Biochemist: The target is a DUF1488 domain-containing protein from Hyphomicrobiales, or possibly one domain of it.

Target sequence: MAIAFPNRARSYDETARRIRFLGHDGMFEIRFSMDIDVLTKGPCPAATSERDYLAGFDGLRTQILDVAKRVYGSKRENSIVLKLSDFK

Starting minibinder, 93 residues: SMEEDIKILEPFFEKLAELEAKKGIKKTKKEAKEAIKLLKKYAKTGKASKELKKLLMKFAILRQIYKEEYEDDPEFIRALEILEEVLSEAMAQ

Co-folded model of the target and the binder:
Amino acid sequence: MAIAFPNRARSYDETARRIRFLGHDGMFEIRFSMDIDVLTKGPCPAATSERDYLAGFDGLRTQILDVAKRVYGSKRENSIVLKLSDFK
Amino acid sequence: SMEEDIKILEPFFEKLAELEAKKGIKKTKKEAKEAIKLLKKYAKTGKASKELKKLLMKFAILRQIYKEEYEDDPEFIRALEILEEVLSEAMAQ
């Protein structure tokens, strides 16, 4: 059963400085969080607001979900943090 | 071919840089030129540099920011499809 991302919702967790989103492996819900360092130490060094971070997520959604699939495939956990090092 | 893809991407990046310039952000014009230069090198060598990946990601985000400016333009829709393909390929290395 492959992981899918039919729920396109995402939210910014200001305390953690991560963007949360959900994946589904069949009936199992997988909680993802992505460090905003992926954006601010990469393509968007000037990003400073939640609006900027979410625009960055939306613009890179395909790439972020591809990374999420690979990390899930290697760890198979219900809660996964995507870090800058997970992006080549 | 990557050469045909670059011909489609170049005016697309220039348009995004023009939209940035209207907001007073002038560096994006130089970045568009650099991205095309690095794409030509990627086409020759098969290796995507870190800088190329960063620039492609930036233009993907700019496309999202400015999507209302060209959401119904078939040439820009085509260019987005190419950008997504090229970026995904570069990231998979």
């Amino acid at each position: 059963m492959a992981i899918a991302f039919p729920n396109r919702a995402r939210s910014y967790d200001e305390t953690a400085r991560r963007i949360r989103f959900l994946g589904h492996d069949g009936m199992f819900e997988i909680r993802f969080s992505m460090d905003i360092d992926v954006l601010t130490k990469g393509p968007c060094p000037a990003a400073t607001s939640e609006r900027d971070y979410l625009a960055g997520f939306d613009g890179l959604r395909t790439q972020i979900l591809d990374v999420a699939k690979r990390v899930y495939g290697s760890k198979r956990e219900n809660s996964i943090v995507l870090k800058l090092s997970d992006f080549k | 071919s990557m050469e045909e893809d670059i011909k489609i991407l170049e005016p697309f990046f220039e348009k995004l840089a023009e939209l940035e310039a209207k907001k007073g952000i002038k560096k994006t014009k130089k970045e568009a030129k650099e991205a095309i230069k690095l794409l030509k090198k990627y086409a020759k060598t098969g290796k995507a540099s870190k800088e190329l990946k960063k620039l492609l990601m930036k233009f993907a985000i700019l496309r999202q920011i400015y999507k209302e400016e060209y959401e119904d333009d078939p040439e820009f829709i085509r260019a987005l499809e190419i950008l997504e393909e090229v970026l995904s390929e570069a990231m998979a290395q």

Where is the site?

Structural biologist: The binder's third and fourth helices meet the target's loop around Pro43 and a helical surface that includes Gly56, Gly59, Leu60 and Gln63. All structures and outcomes here are computed, so experiments might tell a different story.

Biochemist: What does the binder mutation Gln64Val do?

Structural biologist: Computed binding goes up, and this variant becomes the baseline. On helix 3, glutamine lies against the target's Asp58 and Gly59, while valine meets Ala55 and Asp58. The binder's Met91 also gains contact with target Gln63. A shorter side chain may fit more easily against this helix.

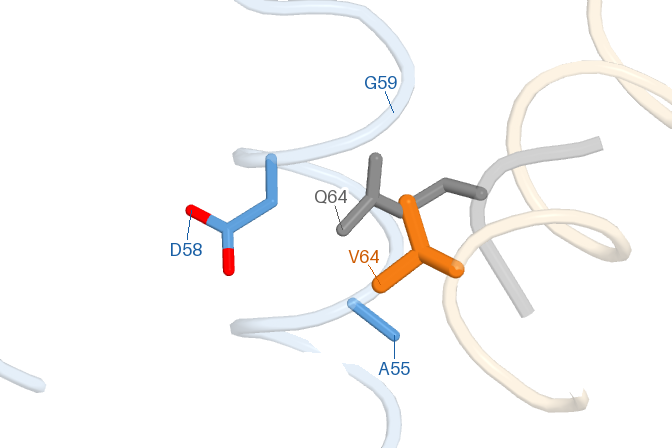
Gln64Val, with the old side chain in gray, the new one in orange, and target Ala55, Asp58 and Gly59 in blue. In every panel, a dashed line is a polar contact in that particular model; only those that persist from model to model count as bonds in the text.

Biochemist: How about Met57Ile/Leu87Thr/Met91Tyr?

Structural biologist: Computed binding drops sharply. In the baseline, Met57 rests on the target's Pro43 and Leu60, and Leu87 and Met91 on its Gln63. The variant has no reliable placement. Reshaping these nonpolar side chains may spoil the fit, but I can't single one out.

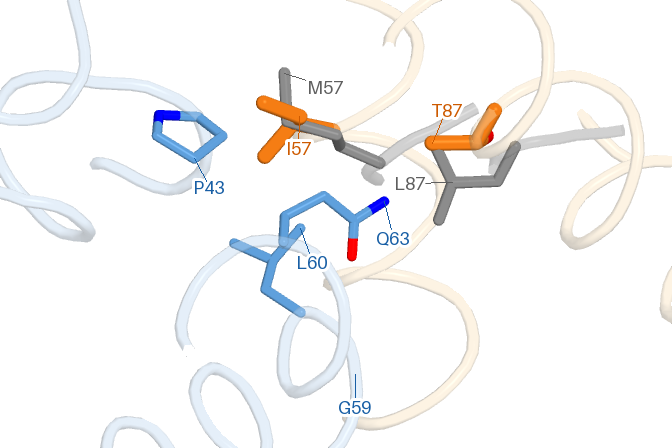
Met57Ile and Leu87Thr near target Pro43, Leu60 and Gln63.

Biochemist: And Ile61Phe?

Structural biologist: It sends computed binding far down. Ile61, on helix 3, nestles among the target's Pro43, Cys44, Gly56 and Leu60. With phenylalanine, no convincing complex emerges, suggesting that the ring is too bulky for the space between loop and helix.

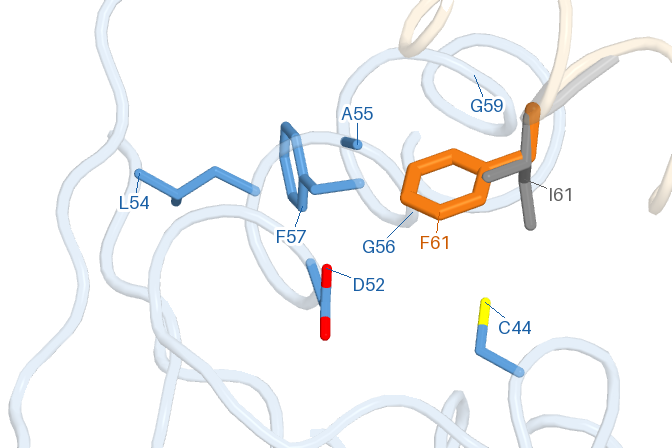
Ile61Phe laid onto the baseline pose, near target Cys44, Ala55 and Gly56.

Biochemist: What happens with Ile61Asn/Glu84Ser/Ser88His?

Structural biologist: Computed binding falls steeply, and the binder's position becomes uncertain. Ile61 turns polar, the glutamate that hydrogen-bonds to target Thr62 is gone, and Ser88, which grazes target Thr62 and Gln63, gives way to a ring. Any of these could contribute.

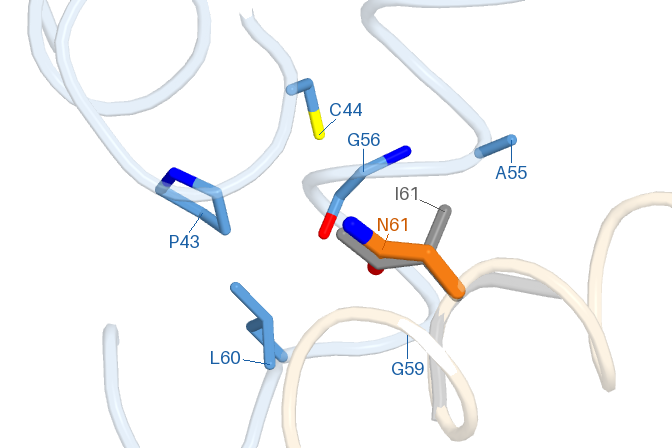
Ile61Asn laid onto the baseline pose, near target Pro43, Cys44 and Leu60.

Biochemist: What about Ser88Glu alone?

Structural biologist: Computed binding goes down a long way. On helix 4, serine only brushes the target's Thr62 and Gln63, whereas glutamate sits against Thr62. That contact doesn't explain the loss, though repulsion from the target's nearby Asp66 might.

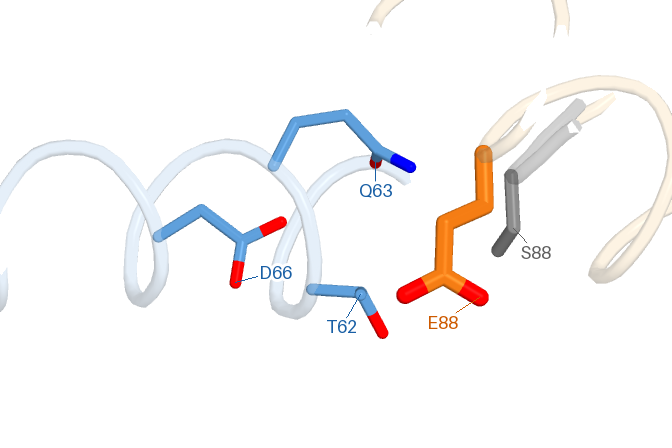
Ser88Glu with target Thr62, Gln63 and Asp66.

Biochemist: How does Lys54Arg/Val64Gly/Leu80Phe fare?

Structural biologist: Computed binding rises greatly, making this the baseline. Neither Lys54 nor Leu80 has a lasting contact, but Arg54 leans on target Gly42 and hydrogen-bonds to its backbone, while Phe80 covers target Gly59. Gly64 gives up valine's packing and just skims target Ala55 and Gly59.

The binder also shifts. Its Met57, Lys58 and Ile61 gain the target's Phe87, Pro43 and Leu39, respectively, while its Arg63 loses a hydrogen bond to the backbone of target Gly59 and its Met91 leaves target Gln63. Glycine may allow a closer approach, and a flat ring may suit the exposed backbone at Gly59, but the mutations' effects can't be separated.

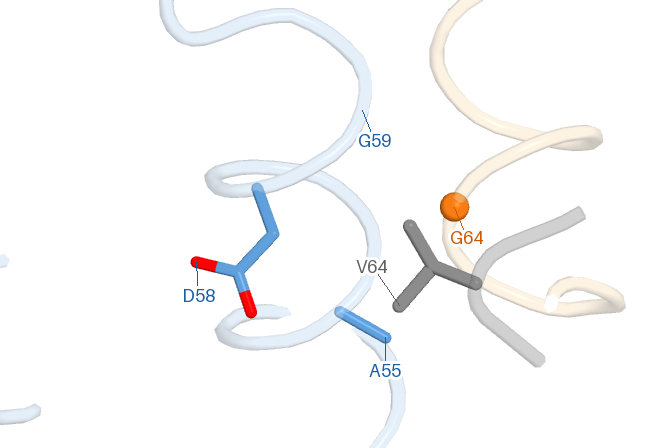
Val64Gly with target Ala55, Asp58 and Gly59.

Biochemist: What does Tyr70Phe do?

Structural biologist: It raises computed binding and joins the baseline. Neither ring keeps contact with the target from this helix 3 position. Binder Met91 regains target Gln63, but the contacts don't show why removing the hydroxyl helps.

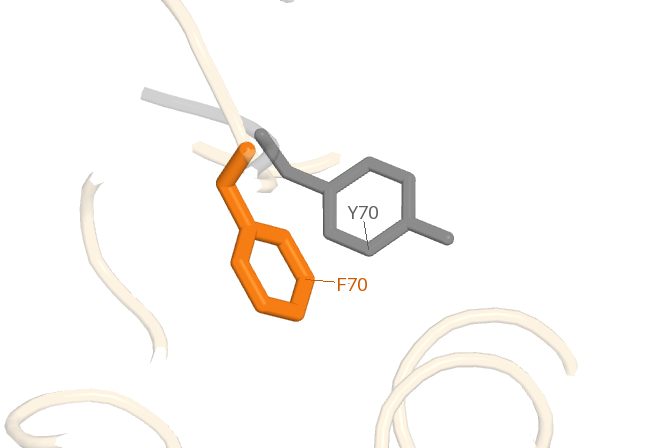
Tyr70Phe, with no target residue close enough to draw.

Biochemist: And Arg54Met?

Structural biologist: Computed binding holds about level, so arginine stays. Methionine loses the hydrogen bond to target Gly42 but lies against both Gly42 and Pro43. The added nonpolar contact may compensate.

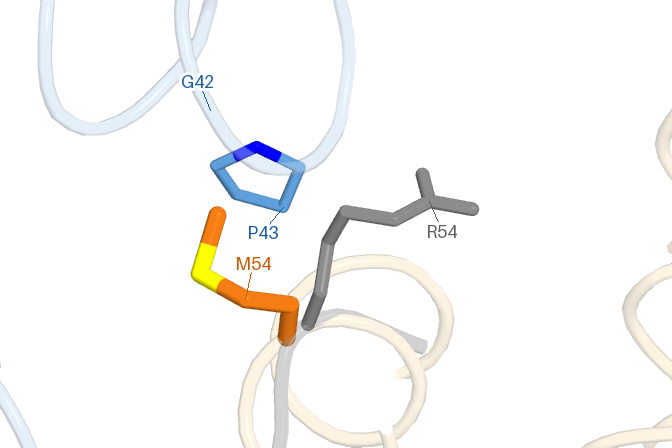
Arg54Met beside target Gly42 and Pro43.

Biochemist: What comes of Arg63Gly/Phe70Tyr/Glu84Arg?

Structural biologist: Computed binding plunges, with no dependable pose. Binder Arg63 and Phe70 have no persistent target contacts, while Glu84 hydrogen-bonds to target Thr62 and has a backbone hydrogen bond with target Gln63. Reversing its charge could disturb these, glycine could loosen helix 3, and Phe70Tyr undoes a favorable mutation. Their shares are unknown.

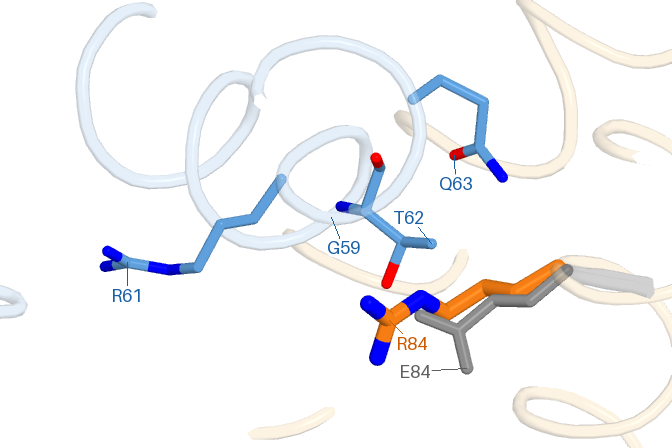
Glu84Arg laid onto the baseline pose, near target Arg61, Thr62 and Gln63.

Biochemist: How about Gly64Phe?

Structural biologist: There is a large fall in computed binding. Glycine sits just within reach of target Ala55 and Gly59, and the phenylalanine variant can't be placed with confidence. Since valine also outranks glutamine here, I infer that room is limited.

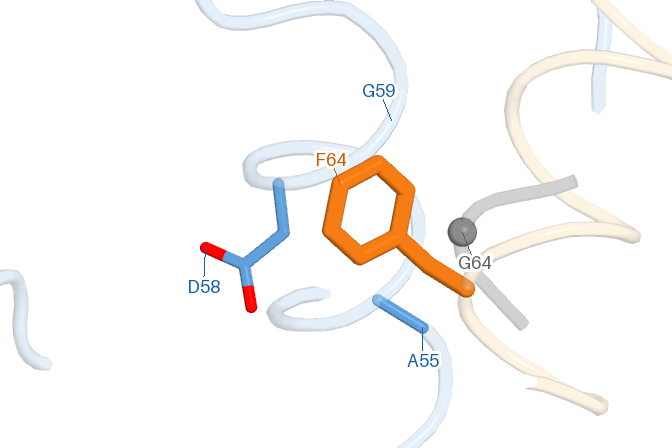
Gly64Phe with target Ala55, Asp58 and Gly59.

Biochemist: And Ile61Asn by itself?

Structural biologist: Computed binding goes far down. Isoleucine now touches the target's Leu39, Pro43, Cys44, Gly56 and Leu60, and asparagine yields no trustworthy complex. Burying a polar amide in this largely nonpolar patch is probably costly. Taken with Ile61Phe, this suggests that both shape and hydrophobicity matter.

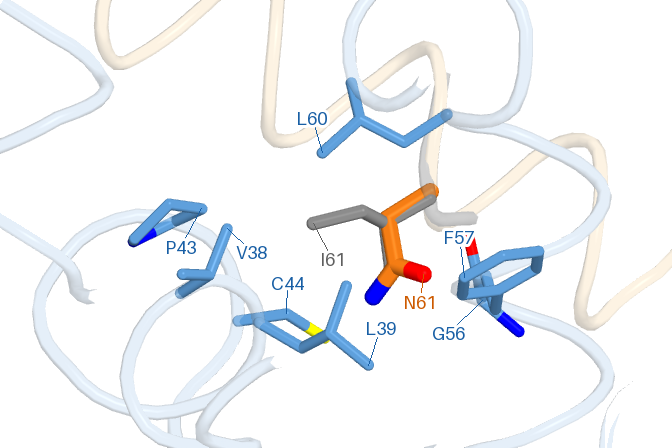
Ile61Asn laid onto the baseline pose, near target Leu39, Pro43 and Leu60.

Biochemist: What about Lys58Trp/Ile65Leu/Glu84His?

Structural biologist: Together they lower computed binding greatly. In the baseline, Lys58 meets target Pro43, Ile65 meets target Asp52, and Glu84 bonds to target Thr62 and Gln63. The variant's arrangement is too uncertain to say which contacts fail.

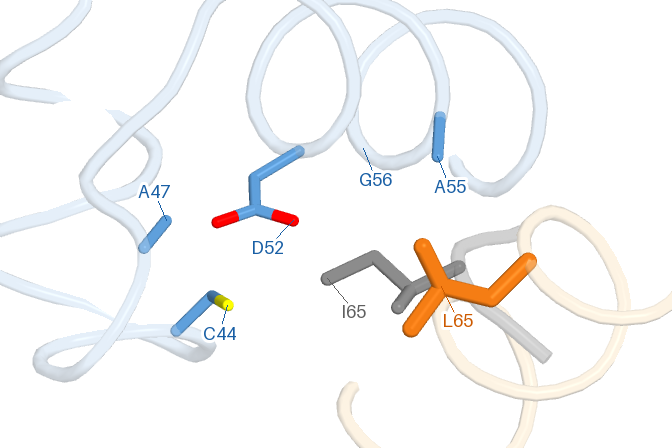
Ile65Leu near target Cys44, Asp52 and Ala55.

Biochemist: How does Met91Ile compare?

Structural biologist: Computed binding goes down. From helix 4, methionine reaches the target's Gln63 and Phe87, but isoleucine keeps only Gln63. Losing the aromatic partner through shorter reach seems to outweigh a new hydrogen bond between binder Ser88 and target Asp66.

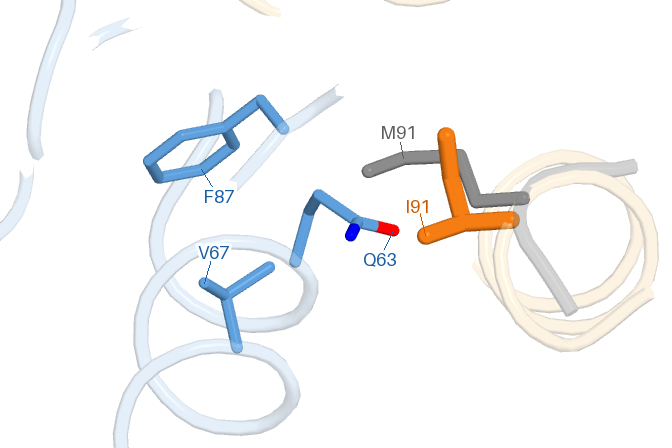
Met91Ile with target Gln63, Val67 and Phe87.

Biochemist: And Glu68Tyr?

Structural biologist: Computed binding hardly moves, and the baseline stands. Glutamate only grazes target Arg51 and tyrosine finds no steady partner, so this helix 3 position appears peripheral.

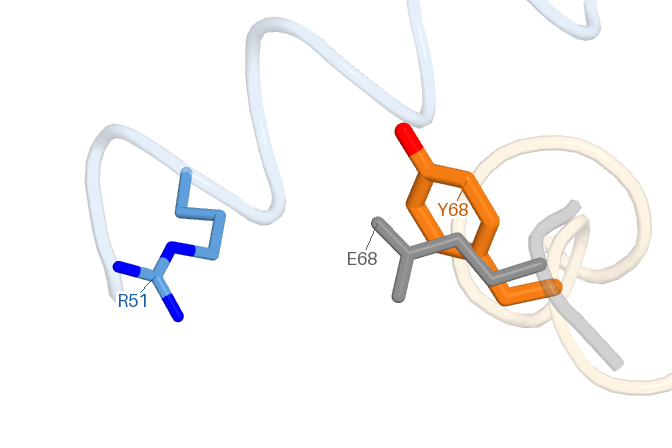
Glu68Tyr near target Arg51.

Biochemist: What happens with Arg54Lys/Glu84Gln/Val86Ile?

Structural biologist: They leave computed binding about the same and aren't carried forward. Lys54 loses target Gly42 and merely brushes target Lys41. Gln84 keeps the backbone hydrogen bond with target Gln63 but loses the bond to Thr62, and neither residue at 86 holds a target contact. The binder's Met57, Lys58 and Ile61 also lose target Pro43. The contacts don't explain why all this costs so little.

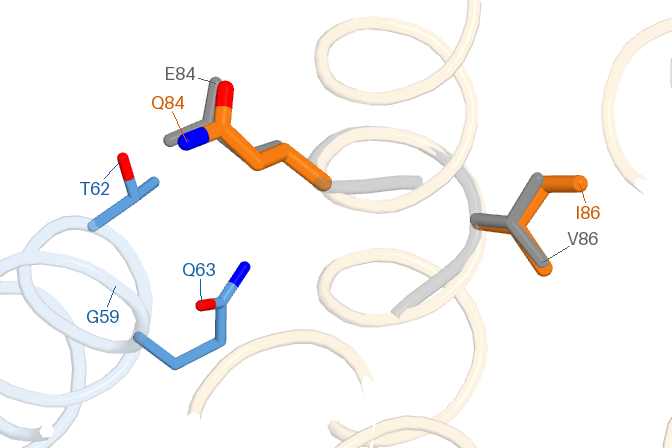
Glu84Gln and Val86Ile with target Gly59, Thr62 and Gln63.

Biochemist: What does Lys58Trp do alone?

Structural biologist: Computed binding drops heavily. Lysine lies along target Pro43, whereas tryptophan leaves the binder without a credible pose, perhaps because its rigid rings crowd the loop. This mutation could account for the result with Lys58Trp/Ile65Leu/Glu84His, though it doesn't show that the other two are harmless.

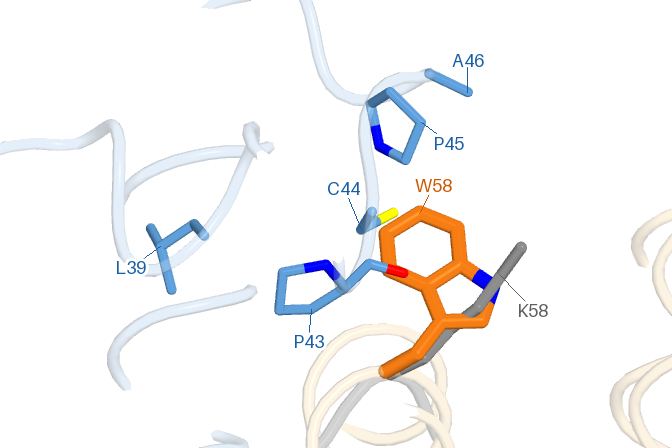
Lys58Trp laid onto the baseline pose, near target Pro43, Cys44 and Pro45.

Biochemist: Which design is best overall?

Structural biologist: The one carrying Lys54Arg/Gln64Gly/Tyr70Phe/Leu80Phe relative to the start. Its computed binding is far higher, and its interface is predicted with confidence.

Final sequence: SMEEDIKILEPFFEKLAELEAKKGIKKTKKEAKEAIKLLKKYAKTGKASKELKRLLMKFAILRGIYKEEFEDDPEFIRAFEILEEVLSEAMAQ

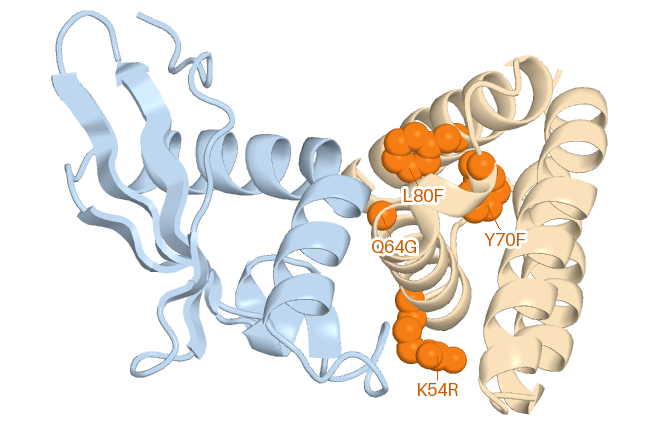
The final complex, with the target in pale blue, the binder in pale orange, and side chains that differ from the start as orange spheres.

Biochemist: So what does this target want from a binder?

Structural biologist: The predictions favor a nonpolar center, with binder Ile61 between the target's loop and helix, Met57 beside it, and a long, flexible Met91 reaching target Phe87. They favor a small residue at binder position 64, with Gly64, Arg54 and Phe80 supported as a group, and phenylalanine over tyrosine at 70. The binder's Glu84 and Ser88 supply hydrogen bonds around target Thr62 and Gln63, although glutamine at 84 appears tolerated, as does methionine at 54. In the binder, the predictions argue against large rings at 58, 61 and 64, a polar residue at 61, glutamate at 88, and a shorter, branched side chain at 91.